A binder for this site on a SnoaL-like domain-containing protein had to reconcile two kinds of chemistry. Exposed phenylalanines and a proline offered nonpolar surface to bury, but they lay among aspartates and glutamates, which are costly to strip of water without a polar partner.

Target sequence: MTRTDLHSDALPSTVRGFLAAGTVHDADTASSFLTADVVVVDQDETFRGRDEVHAFLRDAGSEFEYTTEQTGARRVDDDHWVVTLRLEGTFPGGVAELDYRFTLRAGLIAELVIANHEA

The starting binder was an antibody Fv: VH: EVQLVESGGGLVQPGGSLRLSCAASGFSIRFAVIHWVRQAPGKGLEWVASIAHFMSLYSYADSVKGRFTISADTSKNTAYLQMNSLRAEDTAVYYCARQVKVKDENGNSYLMVEYWGQGTLVTVSS VL: DIQMTQSPSSLSASVGDRVTITCRASQSTDNGLAWYQQKPGKAPKLLIYSDDTLQSGVPSRFSGSRSGTDFTLTISSLQPEDFATYYCQQTDRSGILTFGQGTKVEIK

Folding the sequences together gives this model.
């Protein structure tokens, strides 16, 4: 299947800011891009509201070293974006590719679904 | 205080199955990296399997691939090692261990396997 | 895959002796090498991580060093509680733990 991938500069500033804060594990800054009622779905677990999501952002990946490379991005529409990240690090398997599926509302992240990338 | 407590070991015949548990306290396994490491009687330490639950990532030593399955239940804060098709050479004390990351005063990060349970004995014997 | 050869496999020593244990690795990682102490019937205890950094609570008579892919654990003055088996360990790029075969330090 062929789809158009986007350069990272084409992403909404909210999405870019959220991802940049995540790269340095700045959960406070990352949380500033979220709606009050944000929902994050990570694999099979759901985190609701800023307090639960803040704890997720603080703790996820905190116990290993890794690098992050954006390997894809696509726009579904102005409020729905998918960013593919390649992680390499000291976790089981050493390499992971993840899709970050963003739903925006009024320029803030209202939902983020994180799952393994399926090519 | 971080603690890991293994359970579920015992005597089992070759070809049998056991499930080991690693009950964690003082931290959440949701975001942890947990390892299983075994030690046959009188022998050294051998890595068996690892899990990063929040990423759904798992790895196994070649000696156990296809026979062992590592998993976690975050509601019970417990990791598991399902051991099938057991062999005499699987006889060992099984430890679970937690990997942590620390930073030094210069901001450098280091990984270490700091916390270990006391182990549970699995004996595979006719 | 990291391969590690630990030597000697055993040694006998007296209280007060300087003890040196060597671990040779096929490669080294940026995370470095760890040393563990294990007493009979007990879980391994982390002594040193990142080649030469002492874990909190570990006596200063323990030290680690590195030259290329050769790593050394030194006990400057052996104490009665130091009779144990020692393991080196590295974590590779895919998160696999690799241990040396162990060195048993016995009372002479």
């Amino acid at each position: 299947m062929t789809r158009t991938d986007l350069h990272s500069d084409a992403l909404p500033s909210t999405v870019r800011g959220f991802l940049a804060a995540g790269t340095v594990h700045d959960a406070d800054t990352a949380s500033s891009f979220l709606t009050a009622d944000v929902v994050v779905v990570d694999q099979d677990e759901t985190f609701r509201g800023r307090d639960e999501v803040h704890a997720f952002l603080r703790d996820a990946g905190s116990e290993f070293e890794y690098t992050t490379e954006q390997t894809g991005a696509r726009r579904v529409d102005d409020d729905h974006w998918v960013v593919t990240l390649r992680l390499e690090g000291t976790f089981p398997g050493g390499v992971a590719e993840l899709d970050y599926r963003f739903t925006l509302r009024a320029g803030l992240i209202a939902e983020l679904v994180i799952a393994n990338h399926e090519a | 205080e971080v603690q890991l407590v293994e359970s579920g070991g015992g005597l089992v015949q070759p070809g049998g199955s056991l499930r080991l548990s690693c009950a964690a306290s003082g931290f959440s396994i949701r975001f942890a990296v947990i390892h299983w490491v075994r030690q046959a009687p009188g022998k050294g330490l051998e890595w068996v399997a690892s899990i990063a639950h929040f990423m759904s990532l798992y790895s196994y030593a070649d000696s156990v691939k296809g026979r062992f399955t590592i998993s976690a239940d975050t509601s019970k804060n417990t990791a598991y090692l399902q051991m099938n098709s057991l062999r005499a050479e699987d006889t060992a004390v099984y430890y679970c261990a937690r990997q942590v990351k620390v930073k030094d005063e210069n901001g450098n990060s280091y990984l270490m396997v700091e916390y270990w349970g006391q182990g549970t004995l699995v004996t595979v014997s006719s | 895959d990291i391969q590690m050869t630990q030597s000697p496999s055993s040694l006998s020593a007296s209280v007060g002796d300087r003890v040196t244990i060597t671990c040779r690795a096929s490669q080294s990682t940026d995370n470095g090498l760890a040393w563990y102490q294990q007493k009979p019937g007990k879980a391994p205890k982390l002594l040193i991580y990142s080649d030469d950094t002492l874990q909190s609570g570990v006596p200063s008579r323990f030290s680690g060093s590195r030259s290329g892919t050769d790593f050394t654990l030194t006990i400057s003055s052996l104490q009665p509680e130091d009779f144990a088996t020692y393991y080196c360990q590295q974590t590779d790029r895919s998160g696999i733990l690799t241990f040396g075969q162990g060195t048993k330090v016995e009372i002479k």

Binder residues are marked HC (heavy chain) or LC (light chain) and numbered sequentially along each chain, and unmarked residues are the target's. All structures and binding outcomes here were computed, not measured.

At the start, CDR-H2 lay against Phe64, Phe91 and Pro92, while HC Phe31 of CDR-H1 rested on Phe47 and the helix carrying Phe56 and Asp59. HC Arg30, HC Arg98 and HC Lys101 formed salt bridges with Glu45, Glu63 and Glu65, respectively. Each variant was made from the working design, the best so far, and compared with it.

As a result of HC Val33→Lys in CDR-H1, much predicted affinity was lost. The valine had packed on Phe64. The lysine kept that contact, reached Pro92 and hydrogen-bonded to the Thr90 backbone, but HC Met55 lost Phe64 and HC Gln99 lost its bond to the Glu63 backbone. Placing a charge among nonpolar rings probably cost more than the new contacts repaid.

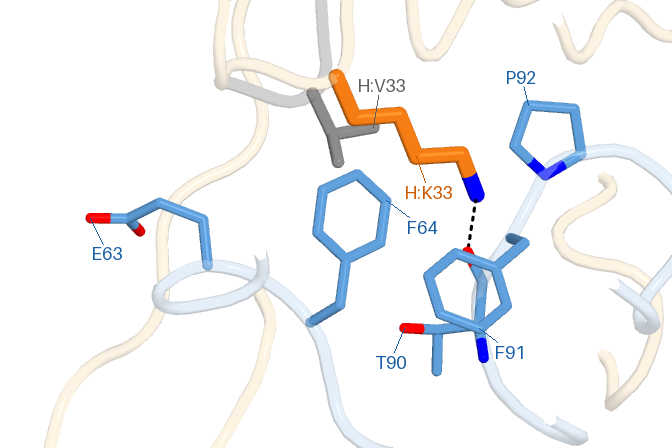
HC Val33→Lys near Phe64, Thr90 and Pro92, with the old side chain gray, the new one orange and target residues blue. Each close-up shows one of several predicted models, with close polar atoms joined by dashes; the description keeps to bonds found in a majority of the models.

When HC Phe31→Asp and HC Leu111→Pro were modeled together, the complex was destabilized. The aspartate gave up the ring's packing on Phe47, Phe56 and Ala60 and put a like charge beside Asp59. In CDR-H3, the proline kept Thr90 but lost Phe64 and Glu65. Repulsion and lost packing were both plausible causes.

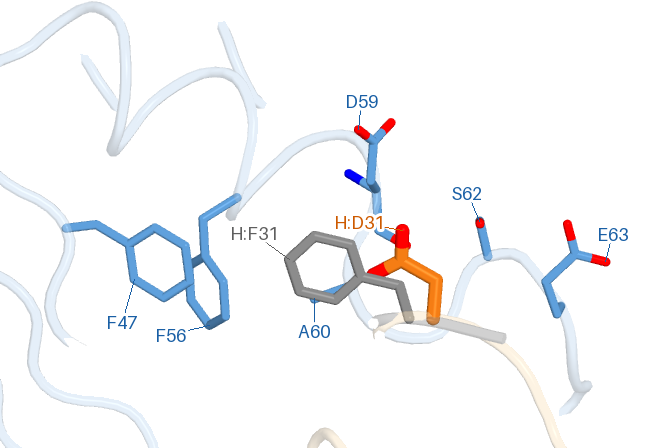
HC Phe31→Asp with Phe47, Phe56, Asp59 and Ala60.

HC Leu57→Val in CDR-H2 produced tighter predicted binding than the working design. The leucine had packed on Phe91, whereas the valine lay on Pro92, which HC Val33 now touched as well. The shorter branched side chain may have let the binder settle around the proline ring. This edit was carried forward.

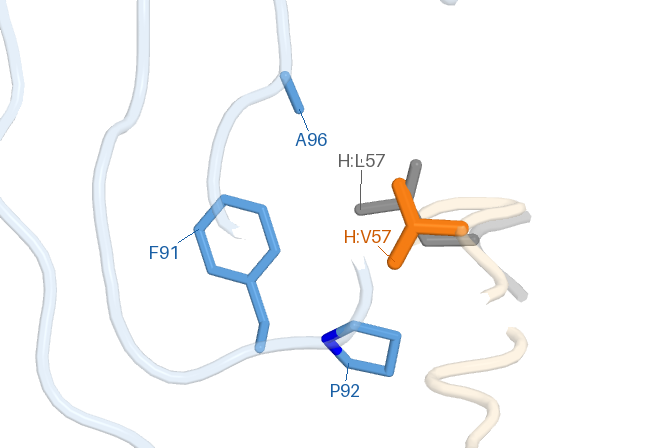
HC Leu57→Val with Phe91, Pro92 and Ala96.

With HC Leu111→Gln, predicted affinity was neither gained nor lost. Packing on Phe64 and Thr90 gave way to a hydrogen bond with Thr90, and HC Gln99 lost its bond to the Glu63 backbone. The polar contact apparently made up for these losses, and the leucine stayed.

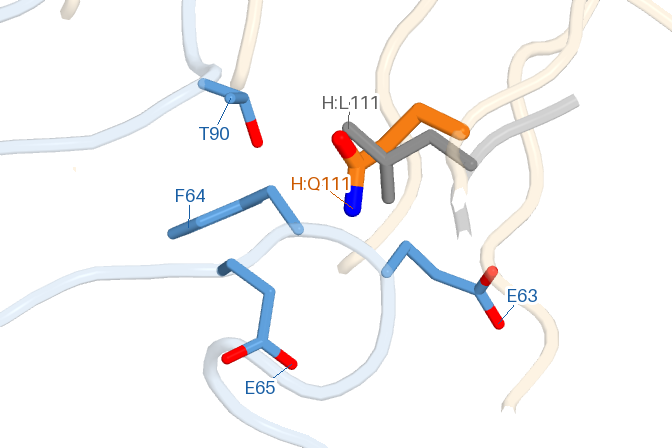
HC Leu111→Gln with Phe64 and Thr90.

Modeling HC Ser50→Lys with HC Lys101→Trp strongly destabilized the complex. The serine had packed on Pro92, and the original lysine had engaged Glu63 and Glu65. The binder now took a different pose, with HC Lys50 paired with Asp77 and HC Trp101 against His7, Arg75 and Trp81. These contacts on another surface more likely reflected loss of the original fit than a useful alternative.

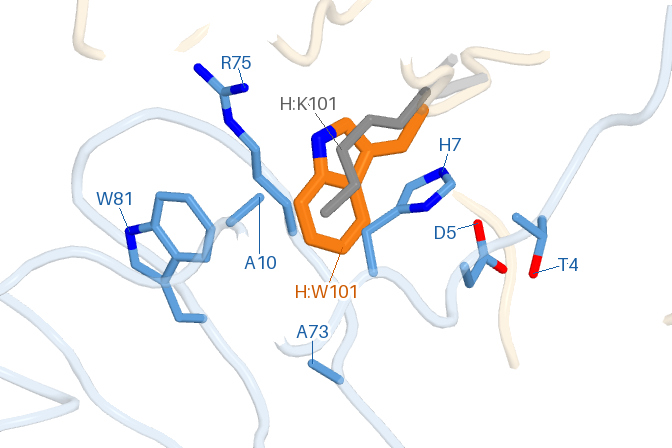
HC Lys101→Trp with His7, Arg75 and Trp81, the old binder laid onto the new pose.

HC Phe31→Tyr gave looser computed binding than the working design. The tyrosine still packed on Phe56, Asp59 and Ala60, but not on Phe47. The added hydroxyl found no hydrogen-bond partner on the target and may have shifted the ring in this setting.

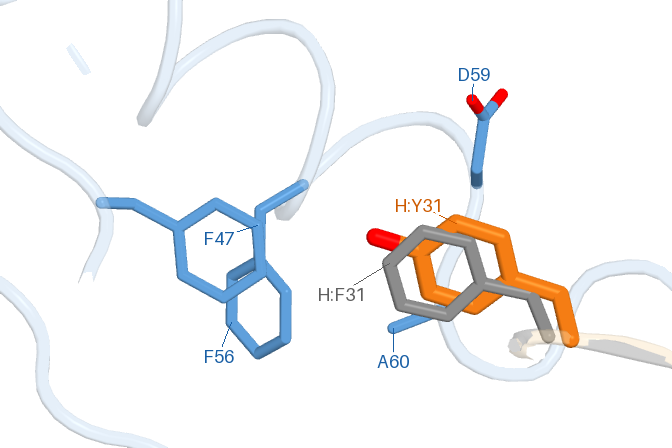
HC Phe31→Tyr with Phe47, Phe56, Asp59 and Ala60.

As a result of HC Phe54→Val and HC Ser56→Gly, predicted affinity was gained. The valine kept Ala60 and Phe64 and exchanged Gly61 for Phe56, while the glycine largely gave up the serine's contact with Gln43. Between them, HC Met55 gained packing on Leu87 and a backbone hydrogen bond to Asn116. Less bulk and more backbone freedom may have seated the tip of CDR-H2 more closely. Both edits entered the working design, their separate contributions unknown.

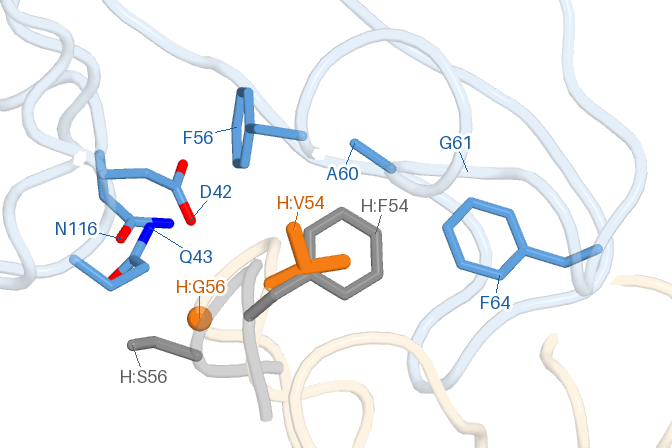
HC Phe54→Val and HC Ser56→Gly with Gln43, Phe56, Ala60, Phe64 and Asn116.

When HC Phe31→Met and HC Val54→Ile were modeled, the complex became less stable. The methionine touched Phe56, Asp59 and Ala60, and the isoleucine touched Phe56, Ala60 and Phe64, just as their predecessors did in the working design. The contacts therefore did not explain the loss.

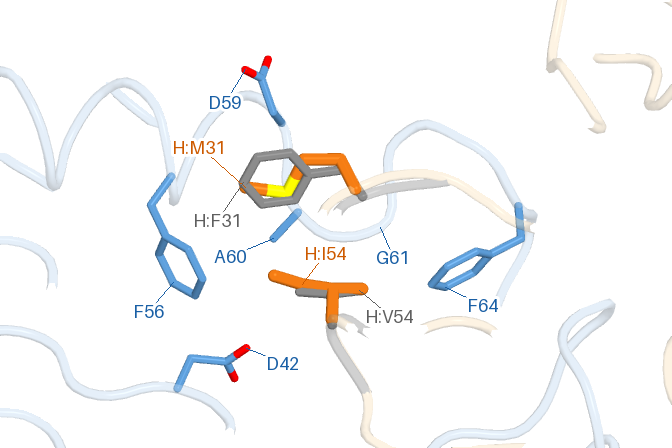
HC Phe31→Met and HC Val54→Ile with Phe56, Asp59, Ala60 and Phe64.

HC Phe31→Tyr combined with HC Met55→Leu produced tighter predicted binding. The tyrosine kept the phenylalanine's partners, which by now no longer included Phe47. The leucine lost Leu87 but retained Phe64, Phe91 and the backbone bond to Asn116. A less flexible side chain may have suited the two aromatic rings, but leucine was never tried alone, and tyrosine's earlier setback came with a different CDR-H2. Both edits were carried forward.

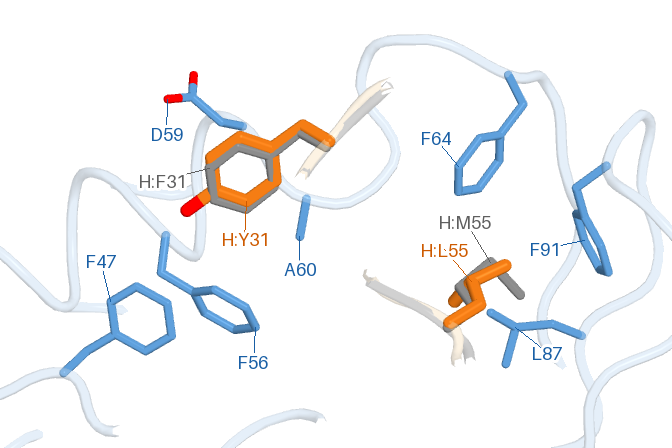
HC Phe31→Tyr and HC Met55→Leu with Phe56, Asp59, Phe64, Leu87 and Phe91.

LC Arg93→Trp and LC Ser94→Ile in CDR-L3 left predicted affinity about where it was. Like the arginine, the tryptophan only grazed the target near Gly89. The isoleucine preserved the backbone-to-backbone hydrogen bond with Gly93 and added packing on Gly93 and Gly94. Extra nonpolar bulk seemed to offer little at this edge, and neither edit was kept.

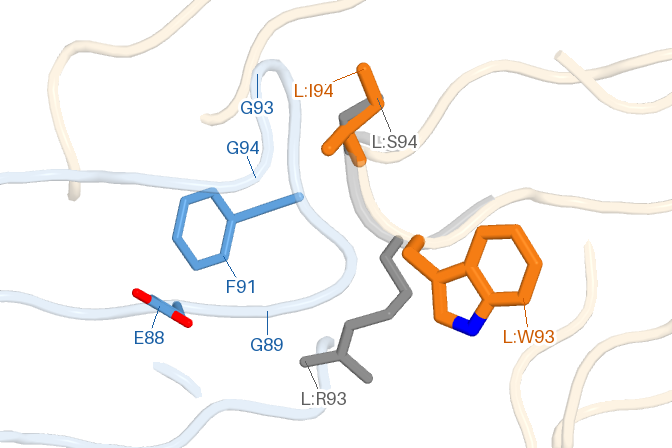
LC Arg93→Trp and LC Ser94→Ile with Gly89, Gly93 and Gly94.

When HC Ser50→Lys was modeled alone, the complex was severely destabilized. The serine had sat against Pro92, and with lysine the binder could not be placed reliably. There was probably no room for a long, charged side chain beside the proline. This edit could by itself have accounted for the earlier loss alongside HC Trp101.

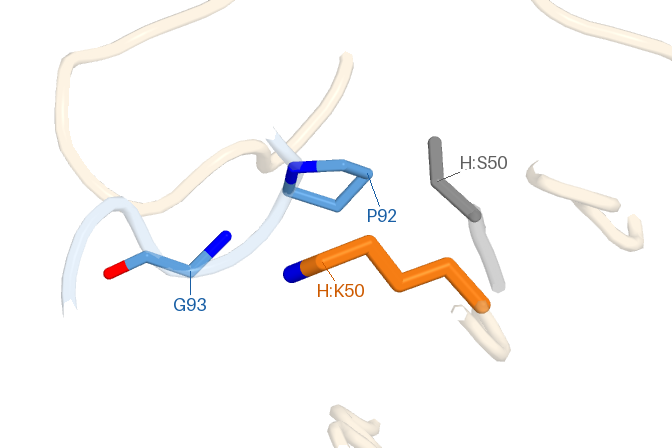
HC Ser50→Lys with Pro92 and Gly93.

HC Ala52→Ile with HC Gly56→Gln produced much looser predicted binding. The isoleucine extended the alanine's Pro92 contact to Phe64 and Phe91, the glutamine packed on Gln43, and HC Arg30 gained a salt bridge with Asp42. However, HC Val54 came off Ala60 and Phe64, and HC His53 lost its hydrogen bond to Glu45. One or both larger side chains may have levered the loop out of its seat.

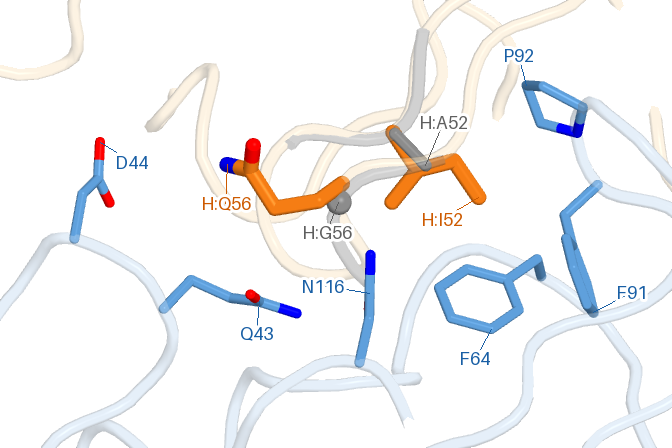
HC Ala52→Ile and HC Gly56→Gln with Gln43, Phe64, Phe91 and Pro92.

As a result of HC Leu55→Ile and HC Gly56→Pro, predicted affinity was lost. The isoleucine still packed on Phe64 and Phe91, and the proline gained contact with Gln43, but the backbone bond to Asn116 disappeared. Proline and β-branched residues both restrict the backbone, so either could have disfavored the loop shape that made this bond.

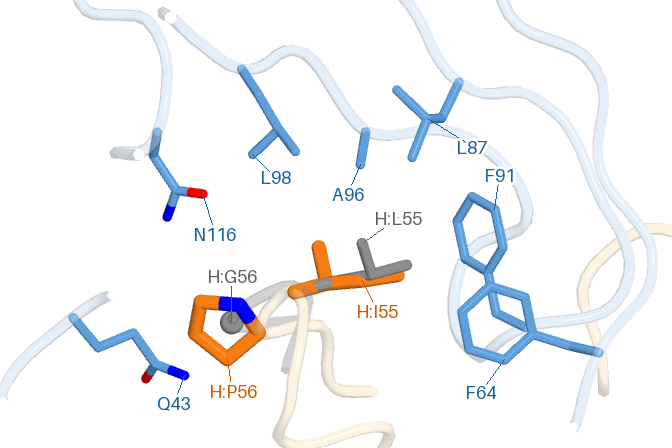
HC Leu55→Ile and HC Gly56→Pro with Gln43, Phe64, Phe91 and Asn116.

When HC Tyr31→Asn was modeled, the stability of the complex was essentially unaffected. The asparagine touched only Asp59, giving up Phe56 and Ala60. Elsewhere, HC Leu55 gained Leu87 and HC His53 lost its bond to Glu45. An aromatic ring thus appeared dispensable here at this stage, although the working design kept the tyrosine.

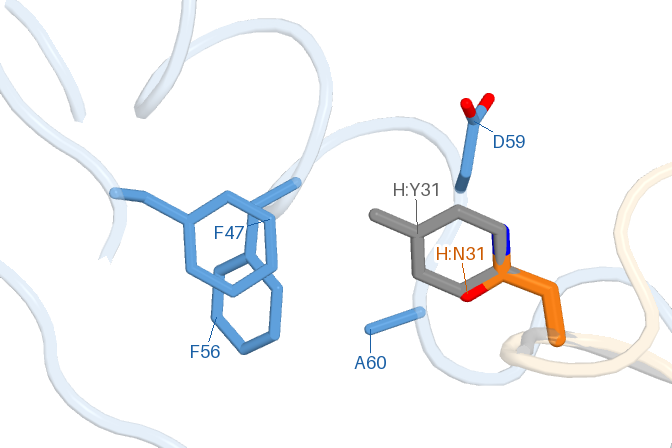
HC Tyr31→Asn with Phe56, Asp59 and Ala60.

HC His53→Glu with HC Val54→Phe gave far looser computed binding. The histidine's hydrogen bond to Glu45 vanished, the glutamate scarcely reached Gln43, and framework residue HC Thr74 lost its packing on Glu45. The phenylalanine resumed its original contacts with Ala60, Gly61 and Phe64. A carboxylate near Asp42 and Glu45 was probably unfavorable, though the restored bulk may have shared the blame.

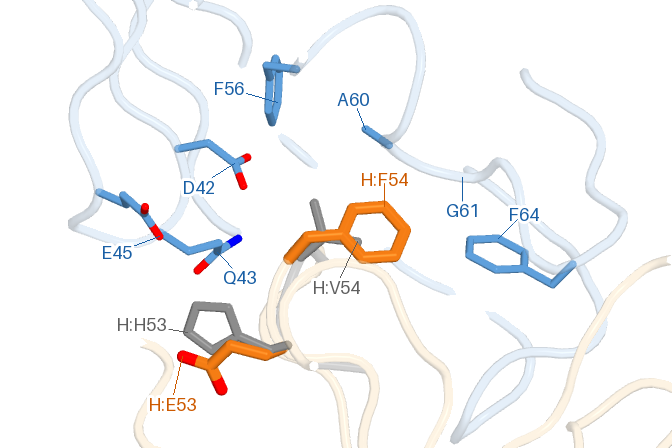
HC His53→Glu and HC Val54→Phe with Asp42, Glu45, Ala60 and Phe64.

With LC Gly95→Lys, predicted affinity neither rose nor fell appreciably. The glycine had merely brushed Phe91, whereas the lysine packed on Thr90, Phe91 and Gly94. Meanwhile, the backbone hydrogen bonds from LC Ser94 to Gly93 and from HC Lys101 to Glu63 were lost. Gains and losses seemed to cancel, and the glycine stayed.

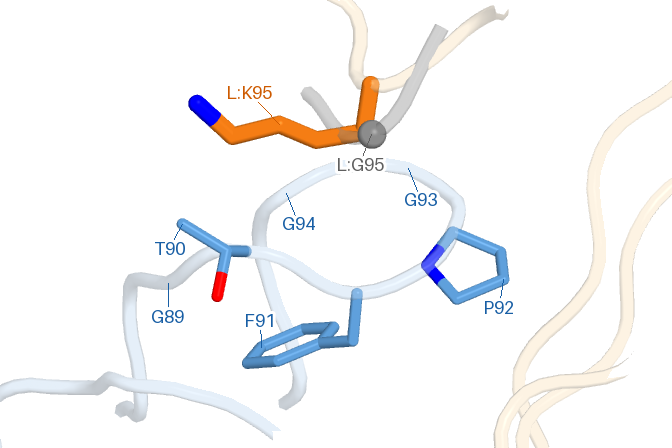
LC Gly95→Lys with Thr90, Phe91, Gly93 and Gly94.

Modeling HC Tyr58→Phe left the complex about as stable as before. Either residue made only glancing contact with Pro92, so the hydroxyl probably had no role at the interface. The edit was not kept.

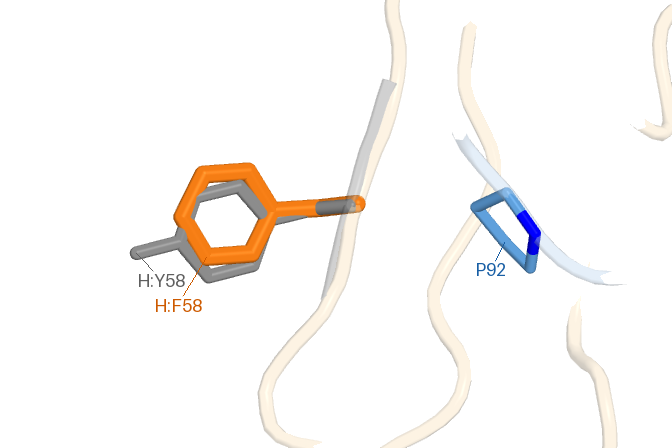
HC Tyr58→Phe with Pro92.

The best design overall therefore carried HC Phe31→Tyr, HC Phe54→Val, HC Met55→Leu, HC Ser56→Gly and HC Leu57→Val. It was predicted to bind far better than the starting Fv, with a confidently modeled interface.

Final sequence: VH: EVQLVESGGGLVQPGGSLRLSCAASGFSIRYAVIHWVRQAPGKGLEWVASIAHVLGVYSYADSVKGRFTISADTSKNTAYLQMNSLRAEDTAVYYCARQVKVKDENGNSYLMVEYWGQGTLVTVSS VL: DIQMTQSPSSLSASVGDRVTITCRASQSTDNGLAWYQQKPGKAPKLLIYSDDTLQSGVPSRFSGSRSGTDFTLTISSLQPEDFATYYCQQTDRSGILTFGQGTKVEIK

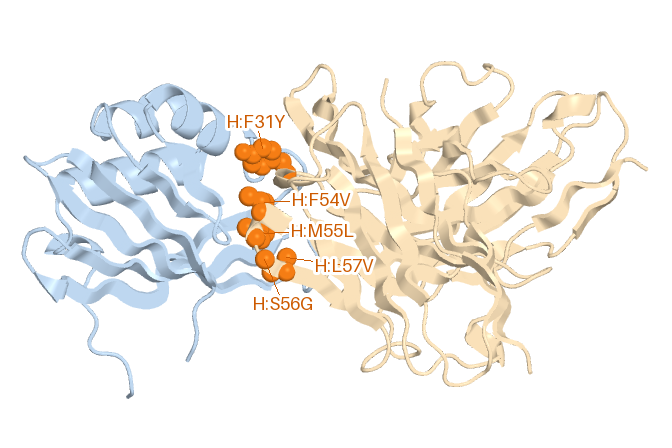
The whole final complex, with the target pale blue, the binder pale orange and side chains that differ from the start as orange spheres.

Taken together, the predictions favored compact, uncharged side chains around Phe64, Phe91 and Pro92. The best arrangement had valines at HC 33, HC 54 and HC 57, leucine at HC 55, and small residues, HC Ser50 and HC Ala52, against the proline. Glycine at HC 56 accompanied the backbone bond from HC 55 to Asn116. Several of these residues were tested only in pairs, so the evidence supported them best as a set.

Around that nonpolar center, the favored designs met the target's acids with cations and hydrogen-bond donors: HC Arg30, HC His53 and HC Thr74 at Glu45, HC Arg98 at Glu63, and HC Lys101 and HC Ser109 at Glu65. Most of these were retained without being tested. There was more latitude at HC 58, HC 111 and LC 93 to 95, while the preference at HC 31 seemed to depend on its surroundings.

The clearest thing to avoid was lysine at HC 33 or HC 50, despite the target's acidity. With less certainty, the predictions also disfavored carboxylates at HC 31 or HC 53 and added bulk or backbone restriction at HC 52, HC 54 and HC 56. Extra contacts alone were a poor guide, and the modeled gains came with a CDR-H2 that was trimmed to fit.